How does a small protein cover a long, greasy surface while also satisfying the charges and backbone groups along its edges? That is the problem posed by this HU domain-containing protein from Bacteroidia, whose site spreads across both helices and strands. The binder is a 63-residue minibinder with two helices and a short strand between them.

Target sequence: MSLQYKIISTIKRGQTGDNERIWFPKLTGSRKIELQQVAEIMEKRSTASEADIQVVITGLVNLIPELLLDGNTVKIDNFGSFRLHAKVSTEDSPDKVTSRNINDLRISFLPDKRIKQALKRANFKKKKE

Starting design: SPSSLSRIIKILLLAIIGLVIWMYRKNKEDGREDEDDFGVTMEELREGLQAGAAFAEEQLAAQ

Co-folded model of the target and the binder:
């Protein structure tokens, strides 16, 4: 299964100061996968027992990248979401846009406002190992 | 069952909290602290997931 994209545009100020319309790919096809759904997938792949902490952890390392590469957003209510973010190059017309305009894929986490503030507090209390 | 699902969700939340802390620190070290989101490569994500897993194990052992 491959990542899907659509071709979109925005206005950018050109080198001469003119507004120019630039075109680029944007990843599409995103479903929102809630944390409950992630847990349900892991439960189907494992037996839920006291030893299952290790199985869940191993499954997490594999499952989250799998879901994101399928084009899904992994959302945690009141916490934030993970999604793919494409670093792109732009073209001056839509017929020039191809998958080669996708230069890199990164994982982004967009925190909820409350969590962003909590994370800033946590950083000031680092412990040296 | 509902009991086993609740345990899985608890483990996931702790591991994800650890991952997010790791990603935040990674982005701060890279000088991206003013952005609204945290970004990592796929290789960094796997490393961060392992760090989050270690965080979850530590938190559960402390209970």
């Amino acid at each position: 299964m491959s990542l899907q994209y659509k071709i979109i545009s925005t206005i950018k100020r050109g080198q001469t100061g003119d507004n120019e319309r630039i075109w680029f790919p944007k990843l599409t096809g995103s479903r929102k996968i809630e944390l409950q759904q992630v847990a349900e997938i892991m439960e189907k792949r494992s037996t839920a027992s006291e030893a299952d902490i290790q199985v869940v952890i191993t499954g997490l390392v594999n499952l989250i990248p799998e879901l994101l590469l399928d084009g899904n957003t992994v959302k945690i209510d009141n916490f934030g979401s993970f999604r793919l973010h494409a670093k792109v190059s732009t073209e001056d017309s839509p017929d020039k846009v191809t998958s080669r305009n996708i230069n890199d894929l990164r994982i982004s986490f967009l925190p909820d406002k409350r969590i962003k503030q909590a994370l800033k507090r946590a950083n000031f209390k680092k412990k040296k190992e | 069952s509902p009991s086993s699902l609740s345990r899985i969700i608890k483990i996931l939340l702790l591991a994800i909290i650890g991952l997010v802390i790791w990603m935040y620190r990674k982005n701060k070290e890279d000088g991206r602290e003013d952005e609204d989101d945290f970004g990592v490569t796929m290789e960094e994500l796997r490393e961060g997931l392992q760090a989050g897993a270690a965080f979850a194990e530590e938190q559960l052992a402390a209970q």

Every structure and binding verdict here comes from computation, not measurement. Each trial makes substitutions in the binder and is compared with the working design, the best so far.

Q: Is S1→A + L5→F likely to gain or lose affinity?

A: Likely to lose a great deal. In the starting design, S1 forms a backbone hydrogen bond with target E43, and L5 rests against target A39, E40 and E43. The variant cannot be placed reliably, so crowding by phenylalanine is only a guess.

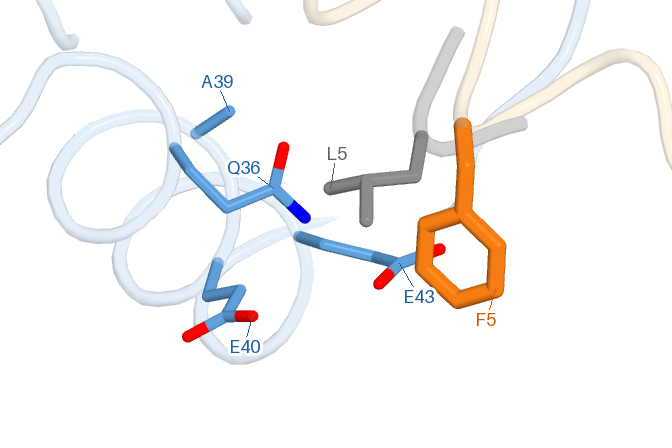
L5→F overlaid on the earlier pose, with the old side chain gray, the new one orange, and target Q36, A39, E40 and E43 blue. The close-ups each come from a single predicted structure, whose polar contacts are dashed; a bond that most other predictions lack is treated as absent in the text.

Q: Is I9→K + L45→W expected to enhance or reduce affinity?

A: Expected to enhance it greatly, and both substitutions enter the working design. On the first helix, K9 keeps isoleucine's contact with target A39 and adds a hydrogen bond to target Q36. On the second, L45 touches only target I107, whereas W45 also reaches target V61, I64, P65 and F82 and hydrogen-bonds to the backbone. Tryptophan's broad ring and NH group plausibly suit this hollow, though K9 may share the credit.

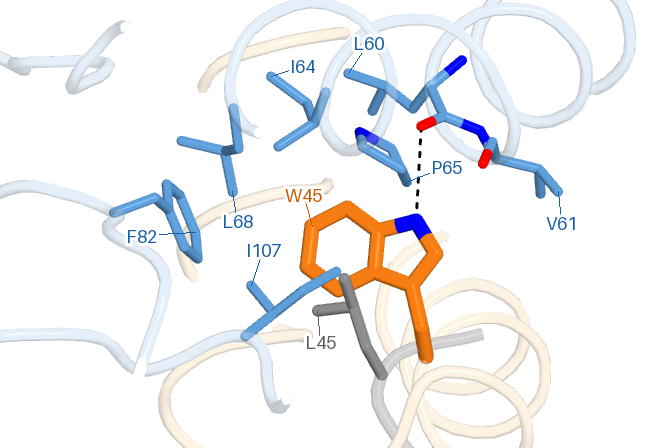
L45→W among target V61, I64, P65, F82 and I107.

Q: Does R32→W + L49→F leave predicted binding unchanged?

A: No, it falls sharply. In the binder's loop, W32 replaces a like-charge encounter with target R106 by packing against it. On the second helix, F49 gives up leucine's contact with target L60 and meets target T58. The ring may fit poorly there, but neither substitution is tested alone.

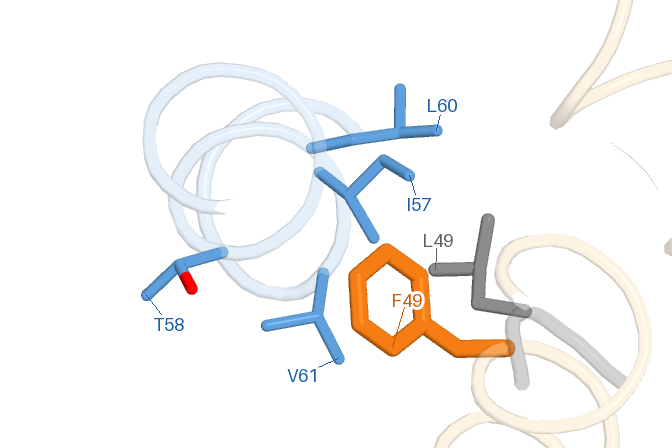
L49→F beside target I57, T58, L60 and V61.

Q: Does F38→N + A56→R lose or gain affinity relative to the working design?

A: It is predicted to lose heavily, with no dependable pose. F38, on the binder's strand, pairs backbones with target F109 and nestles against target F109, P111 and L119, while A56 merely grazes target I53. Polar asparagine is probably a poor match for F38's oily surroundings.

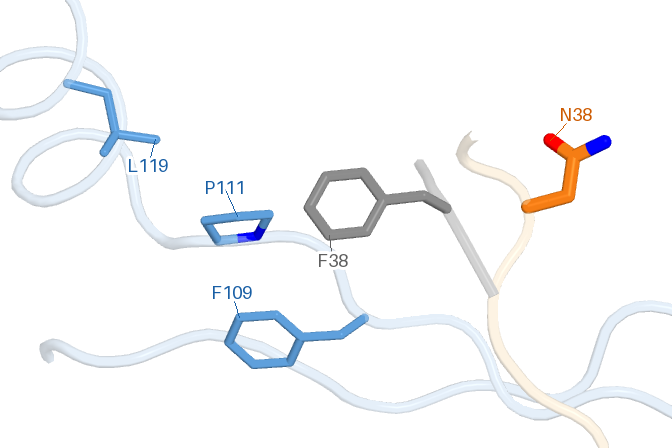
F38→N with target F109, P111 and L119.

Q: Is L5→I + K9→S + I11→F + Y24→F likely to gain or lose affinity?

A: Likely to lose substantially. The pose shifts, and the first helix sheds contacts. I5 retains only target E43, S9 lacks lysine's hydrogen bond to target Q36, F11 moves from target D52, I53 and V56 to I57, and F24 lets go of target L119 and N123.

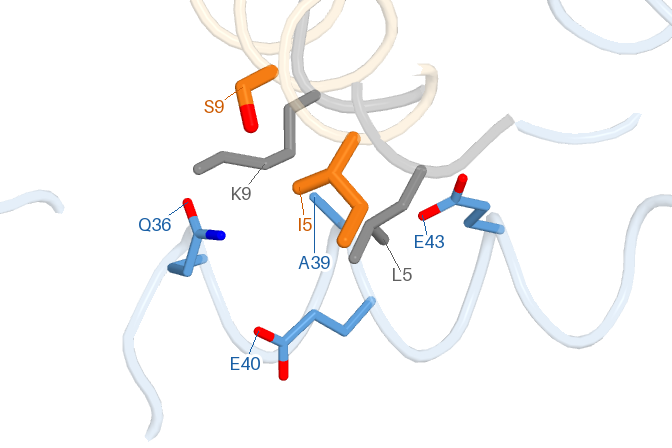
L5→I + K9→S near target Q36, A39, E40 and E43.

Q: Is I21→M + Y24→V expected to enhance or reduce affinity?

A: Expected to do neither, so the working design stays. I21 only brushes target L119, while Y24 lies against target L119 and N123. Neither replacement makes lasting contact, suggesting that these particular interactions are dispensable.

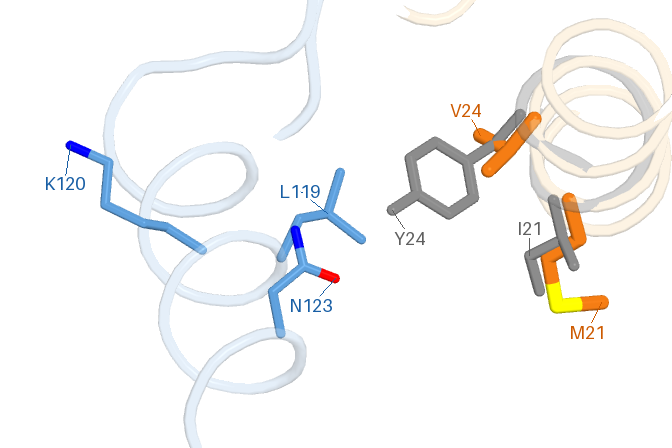
I21→M + Y24→V near target L119, K120 and N123.

Q: Does S1→T + S4→N + Y24→F + F38→M leave modelled binding unchanged?

A: No, it drops steeply. T1 and N4 lack the serines' hydrogen bonds to target E43. M38 loses both the backbone pairing and the packing with target F109, and binder F24 now sits against target F109 and P111. Loosening helix tip and strand together could explain the drop.

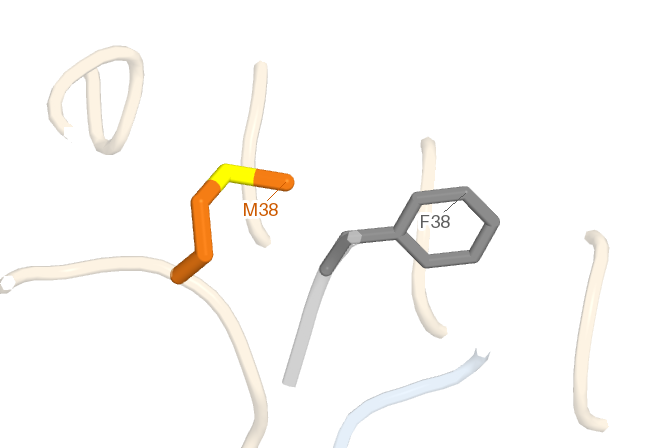
F38→M, with the old binder laid onto the new pose.

Q: Compared with the working design, does V20→G + K28→N + F38→L + A53→G lose or gain affinity?

A: The prediction is a large loss, with no trustworthy placement. Beforehand, V20 covers target F79 and F109, K28 meets target N123, F38 pairs with target F109, and A53 touches target I57. Glycine removes packing surface and tends to destabilize helices, which may matter here.

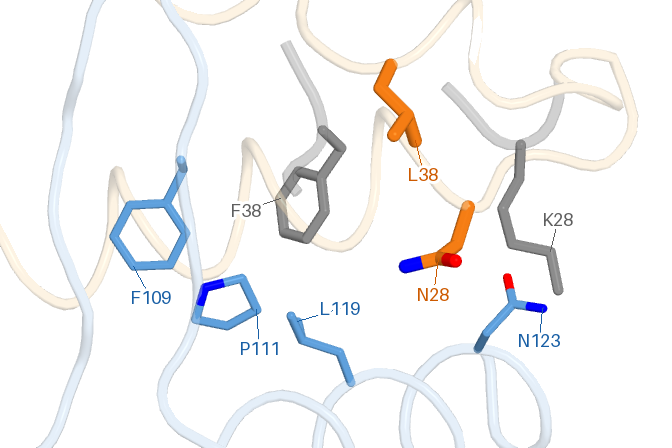
F38→L + K28→N overlaid on the earlier pose, near target F109, P111, L119 and N123.

Q: Is R7→N + G39→V likely to gain or lose affinity?

A: Likely to gain, and both substitutions are carried forward. N7 trades arginine's hydrogen bond to the backbone of target A51 for one to target D52. Where G39 hardly meets the target, V39 lies across target H85, R106 and S108. Valine's preference for strands may also help.

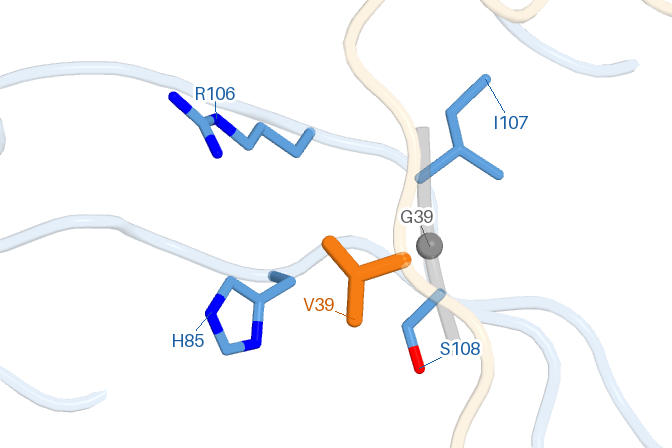
G39→V beside target H85, R106, I107 and S108.

Q: Is W45→L + L49→F expected to enhance or reduce affinity?

A: Expected to reduce it greatly. L45 keeps only target I107, surrendering tryptophan's wide contacts and its hydrogen bond, here to the backbone of target L60. F49 exchanges target I57 for I64 and apparently cannot compensate.

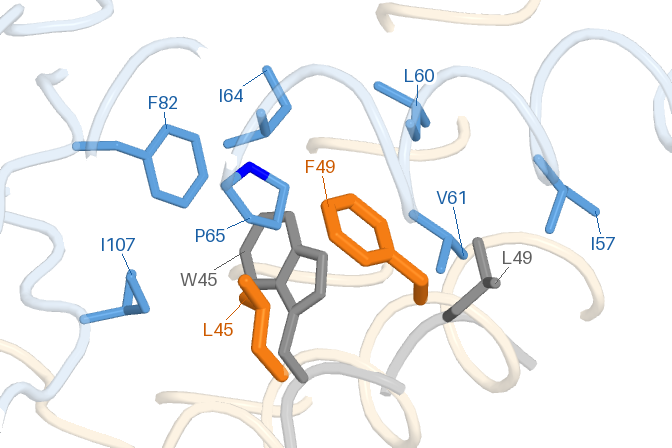
W45→L + L49→F among target I57, L60, I64, F82 and I107.

Q: Does I8→Y + K9→Y + D36→W + V40→W leave computed binding unchanged?

A: No, it goes far down, and no reliable pose emerges. In the working design, I8 tucks against target residues including M42 and V55, K9 bonds to target Q36, D36 skims target K116, and V40 pairs with target I107. So much aromatic bulk may simply not fit.

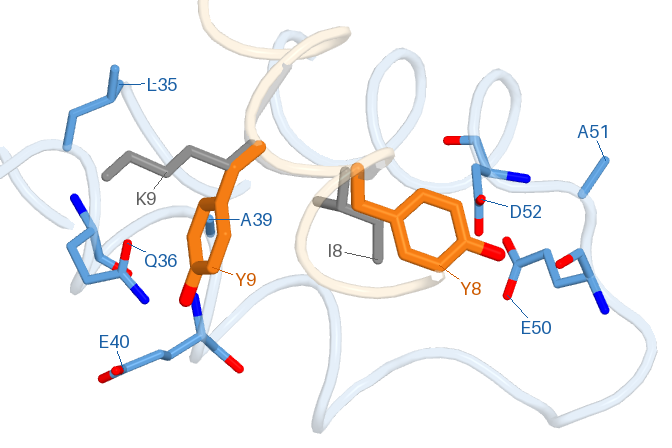
I8→Y + K9→Y overlaid on the earlier pose, near target Q36, A39 and D52.

Q: Does N7→R + L12→A + D37→E + A53→G lose or gain affinity against the working design?

A: Neither is predicted, and nothing is kept. A12 retains only target L60 from leucine's broad patch, G53 loosens from target I57, and R7 bonds to the backbone of target A51 instead of D52. Meanwhile, E37 adds a salt bridge to target R83, so gains and losses may cancel.

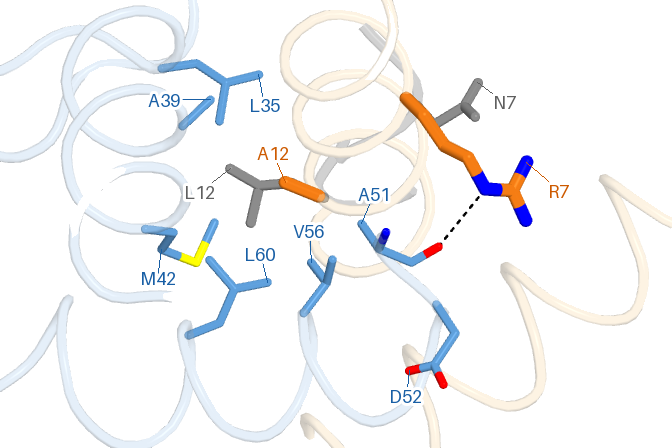
L12→A + N7→R near target L35, M42, A51, D52 and L60.

Q: Is M23→I + Y24→F likely to gain or lose affinity?

A: Likely to lose a lot. M23 lies against target F82 and F109, and Y24 against target L119 and K120. Branched isoleucine may fit those rings less well than flexible methionine, but the variant yields no dependable structure to check.

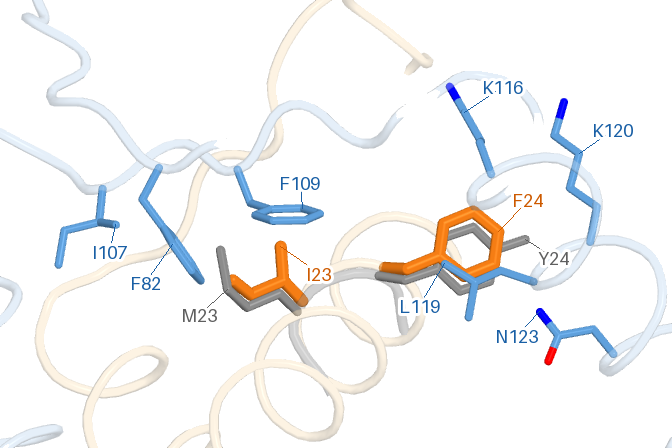
M23→I + Y24→F overlaid on the earlier pose, near target F82, F109, L119 and K120.

Q: Is N7→R + D37→E + V39→Q + L49→V expected to enhance or reduce affinity?

A: Expected to enhance it, and all four join the working design. R7 turns a hydrogen bond with target D52 into a salt bridge, and the longer E37 forms another with target R83. Q39 keeps target H85 and S108 but not R106, while V49 retains leucine's partners. Charge pairing is a plausible contributor, although R7 and E37 bring no net gain alongside L12→A + A53→G.

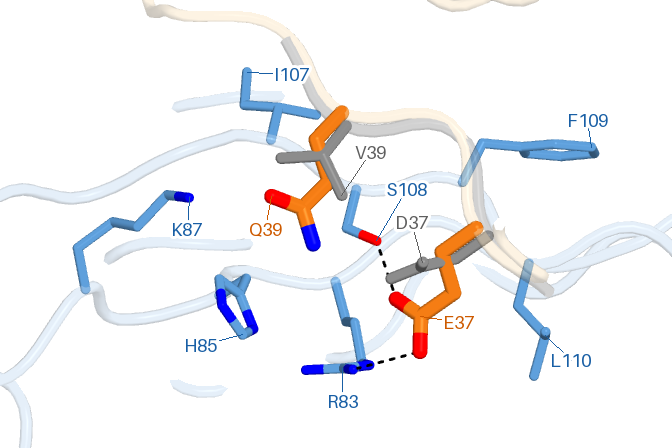
D37→E + V39→Q near target R83, H85, S108 and L110.

Q: Does F38→L + Q39→V leave predicted binding unchanged?

A: Yes, roughly, so the working design stands. L38 loses target P111 and L119 but preserves packing and backbone pairing with target F109, while V39 regains target R106. The pairing may matter more than the aromatic ring.

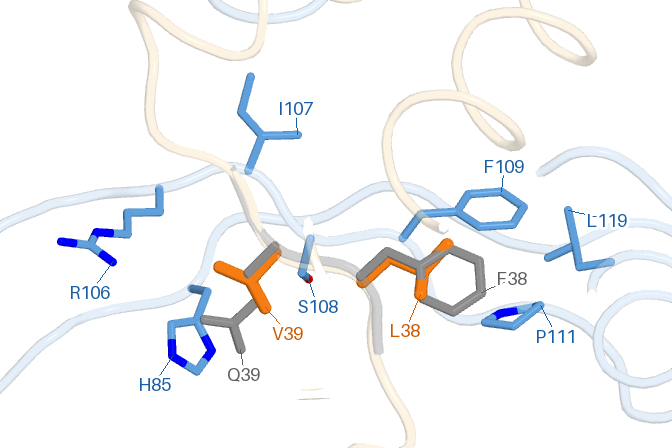
F38→L + Q39→V beside target H85, R106, F109 and P111.

Q: Relative to the working design, does Q39→V + W45→Y + R46→I + A53→L lose or gain affinity?

A: Predicted affinity holds about level, and none is adopted. Y45 preserves the hydrogen bond to the backbone of target L60 and much of tryptophan's packing, so it seems a workable stand-in. I46 settles onto target V61, L53 keeps target I53 and I57, and V39 adds target R106.

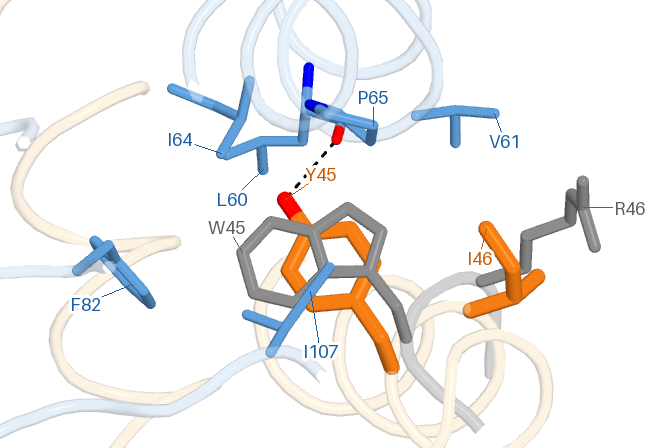
W45→Y + R46→I among target L60, V61, I64 and I107.

Q: Is S1→N + I8→Y + K9→N + E37→Q likely to gain or lose affinity?

A: Likely to lose. Neutral Q37 forfeits the salt bridge to target R83, N1 releases target E43, and Y8 swaps target M42 for D52. N9 still hydrogen-bonds to target Q36 but lacks lysine's packing. Any of these could contribute.

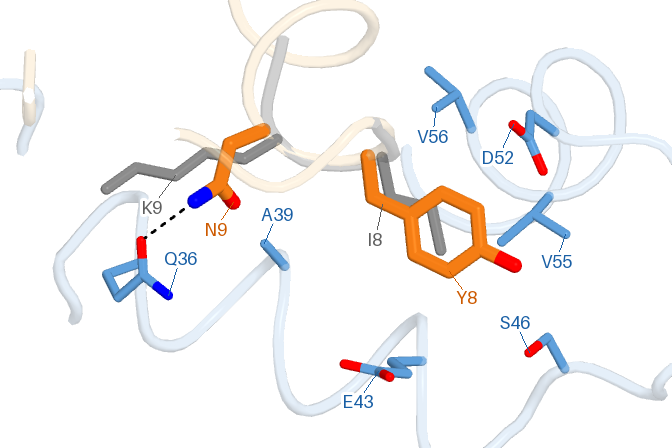
I8→Y + K9→N near target Q36, E43, D52 and V55.

Q: Is I17→L + V49→L expected to enhance or reduce affinity?

A: Expected to reduce it. L17 touches target F79 just as isoleucine does, but L49 misses target I57, and binder I16 loses target L60 and F79. Even conservative swaps appear able to disturb nearby packing.

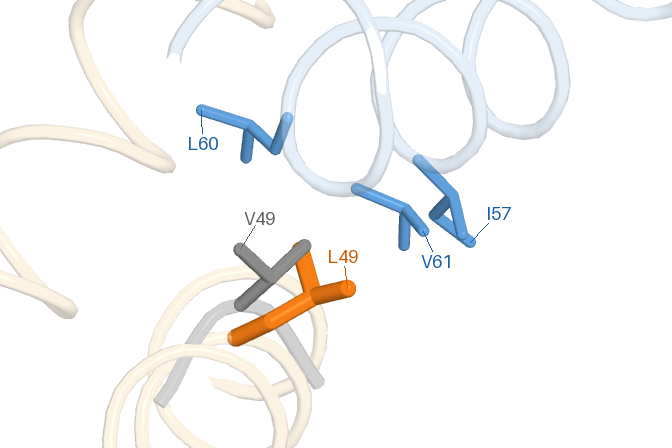
V49→L beside target I57, L60 and V61.

Q: Does S1→L + A15→Y + I16→W + V40→L leave modelled binding unchanged?

A: No, it falls a long way. L1 loses the hydrogen bond to target E43, yet Y15 presses on target L60, W16 adds target I64, and L40 stays paired with target I107. Some packing slips elsewhere, but the contacts do not readily explain so large a fall.

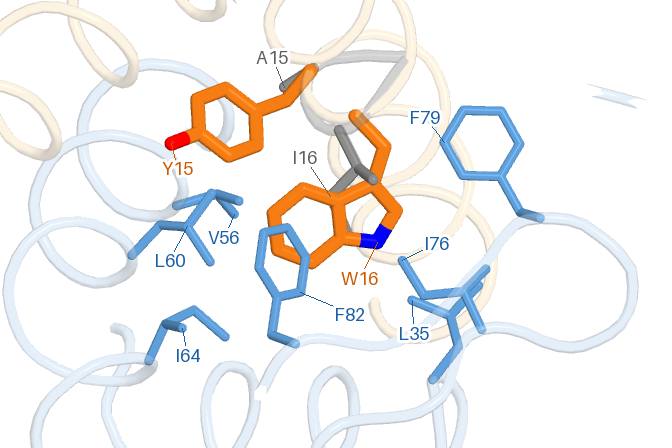
I16→W + A15→Y among target L60, I64, I76, F79 and F82.

The best design overall carries I9→K + D37→E + G39→Q + L45→W + L49→V, with position 7 back at its original arginine. It is predicted to bind far better than the start, through a confidently modelled interface.

Final design: SPSSLSRIKKILLLAIIGLVIWMYRKNKEDGREDEDEFQVTMEEWREGVQAGAAFAEEQLAAQ

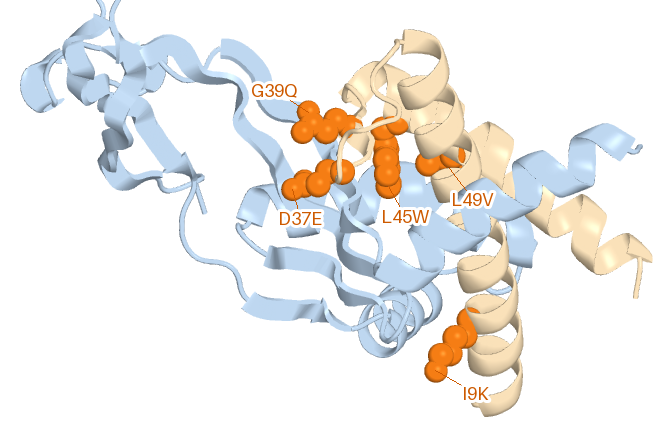
The whole final complex, with the target pale blue, the binder pale orange, and side chains that differ from the start as orange spheres.

What does this target want? The predictions favor a nonpolar first-helix face, with binder I8, L12, I16, V20 and M23 running from the target's helices to its F79, F82 and F109. On the second helix, they favor a hydrogen-bonding aromatic at 45, tryptophan or perhaps tyrosine, beside a compact valine at 49. Between the helices, binder 38 and 40 pair backbones with target F109 and I107, with phenylalanine or leucine at 38 and glutamine or valine at 39. Around the edges, binder S1, R7, K9 and E37 meet target E43, D52, Q36 and R83, respectively.

The predictions disfavor variants with aromatics at binder 8, 16 or 49, leucine at 45, replacements for S1 or K9, or broken strand pairing. Because every trial combines substitutions, these preferences are patterns across variants, and each single position's share remains an inference.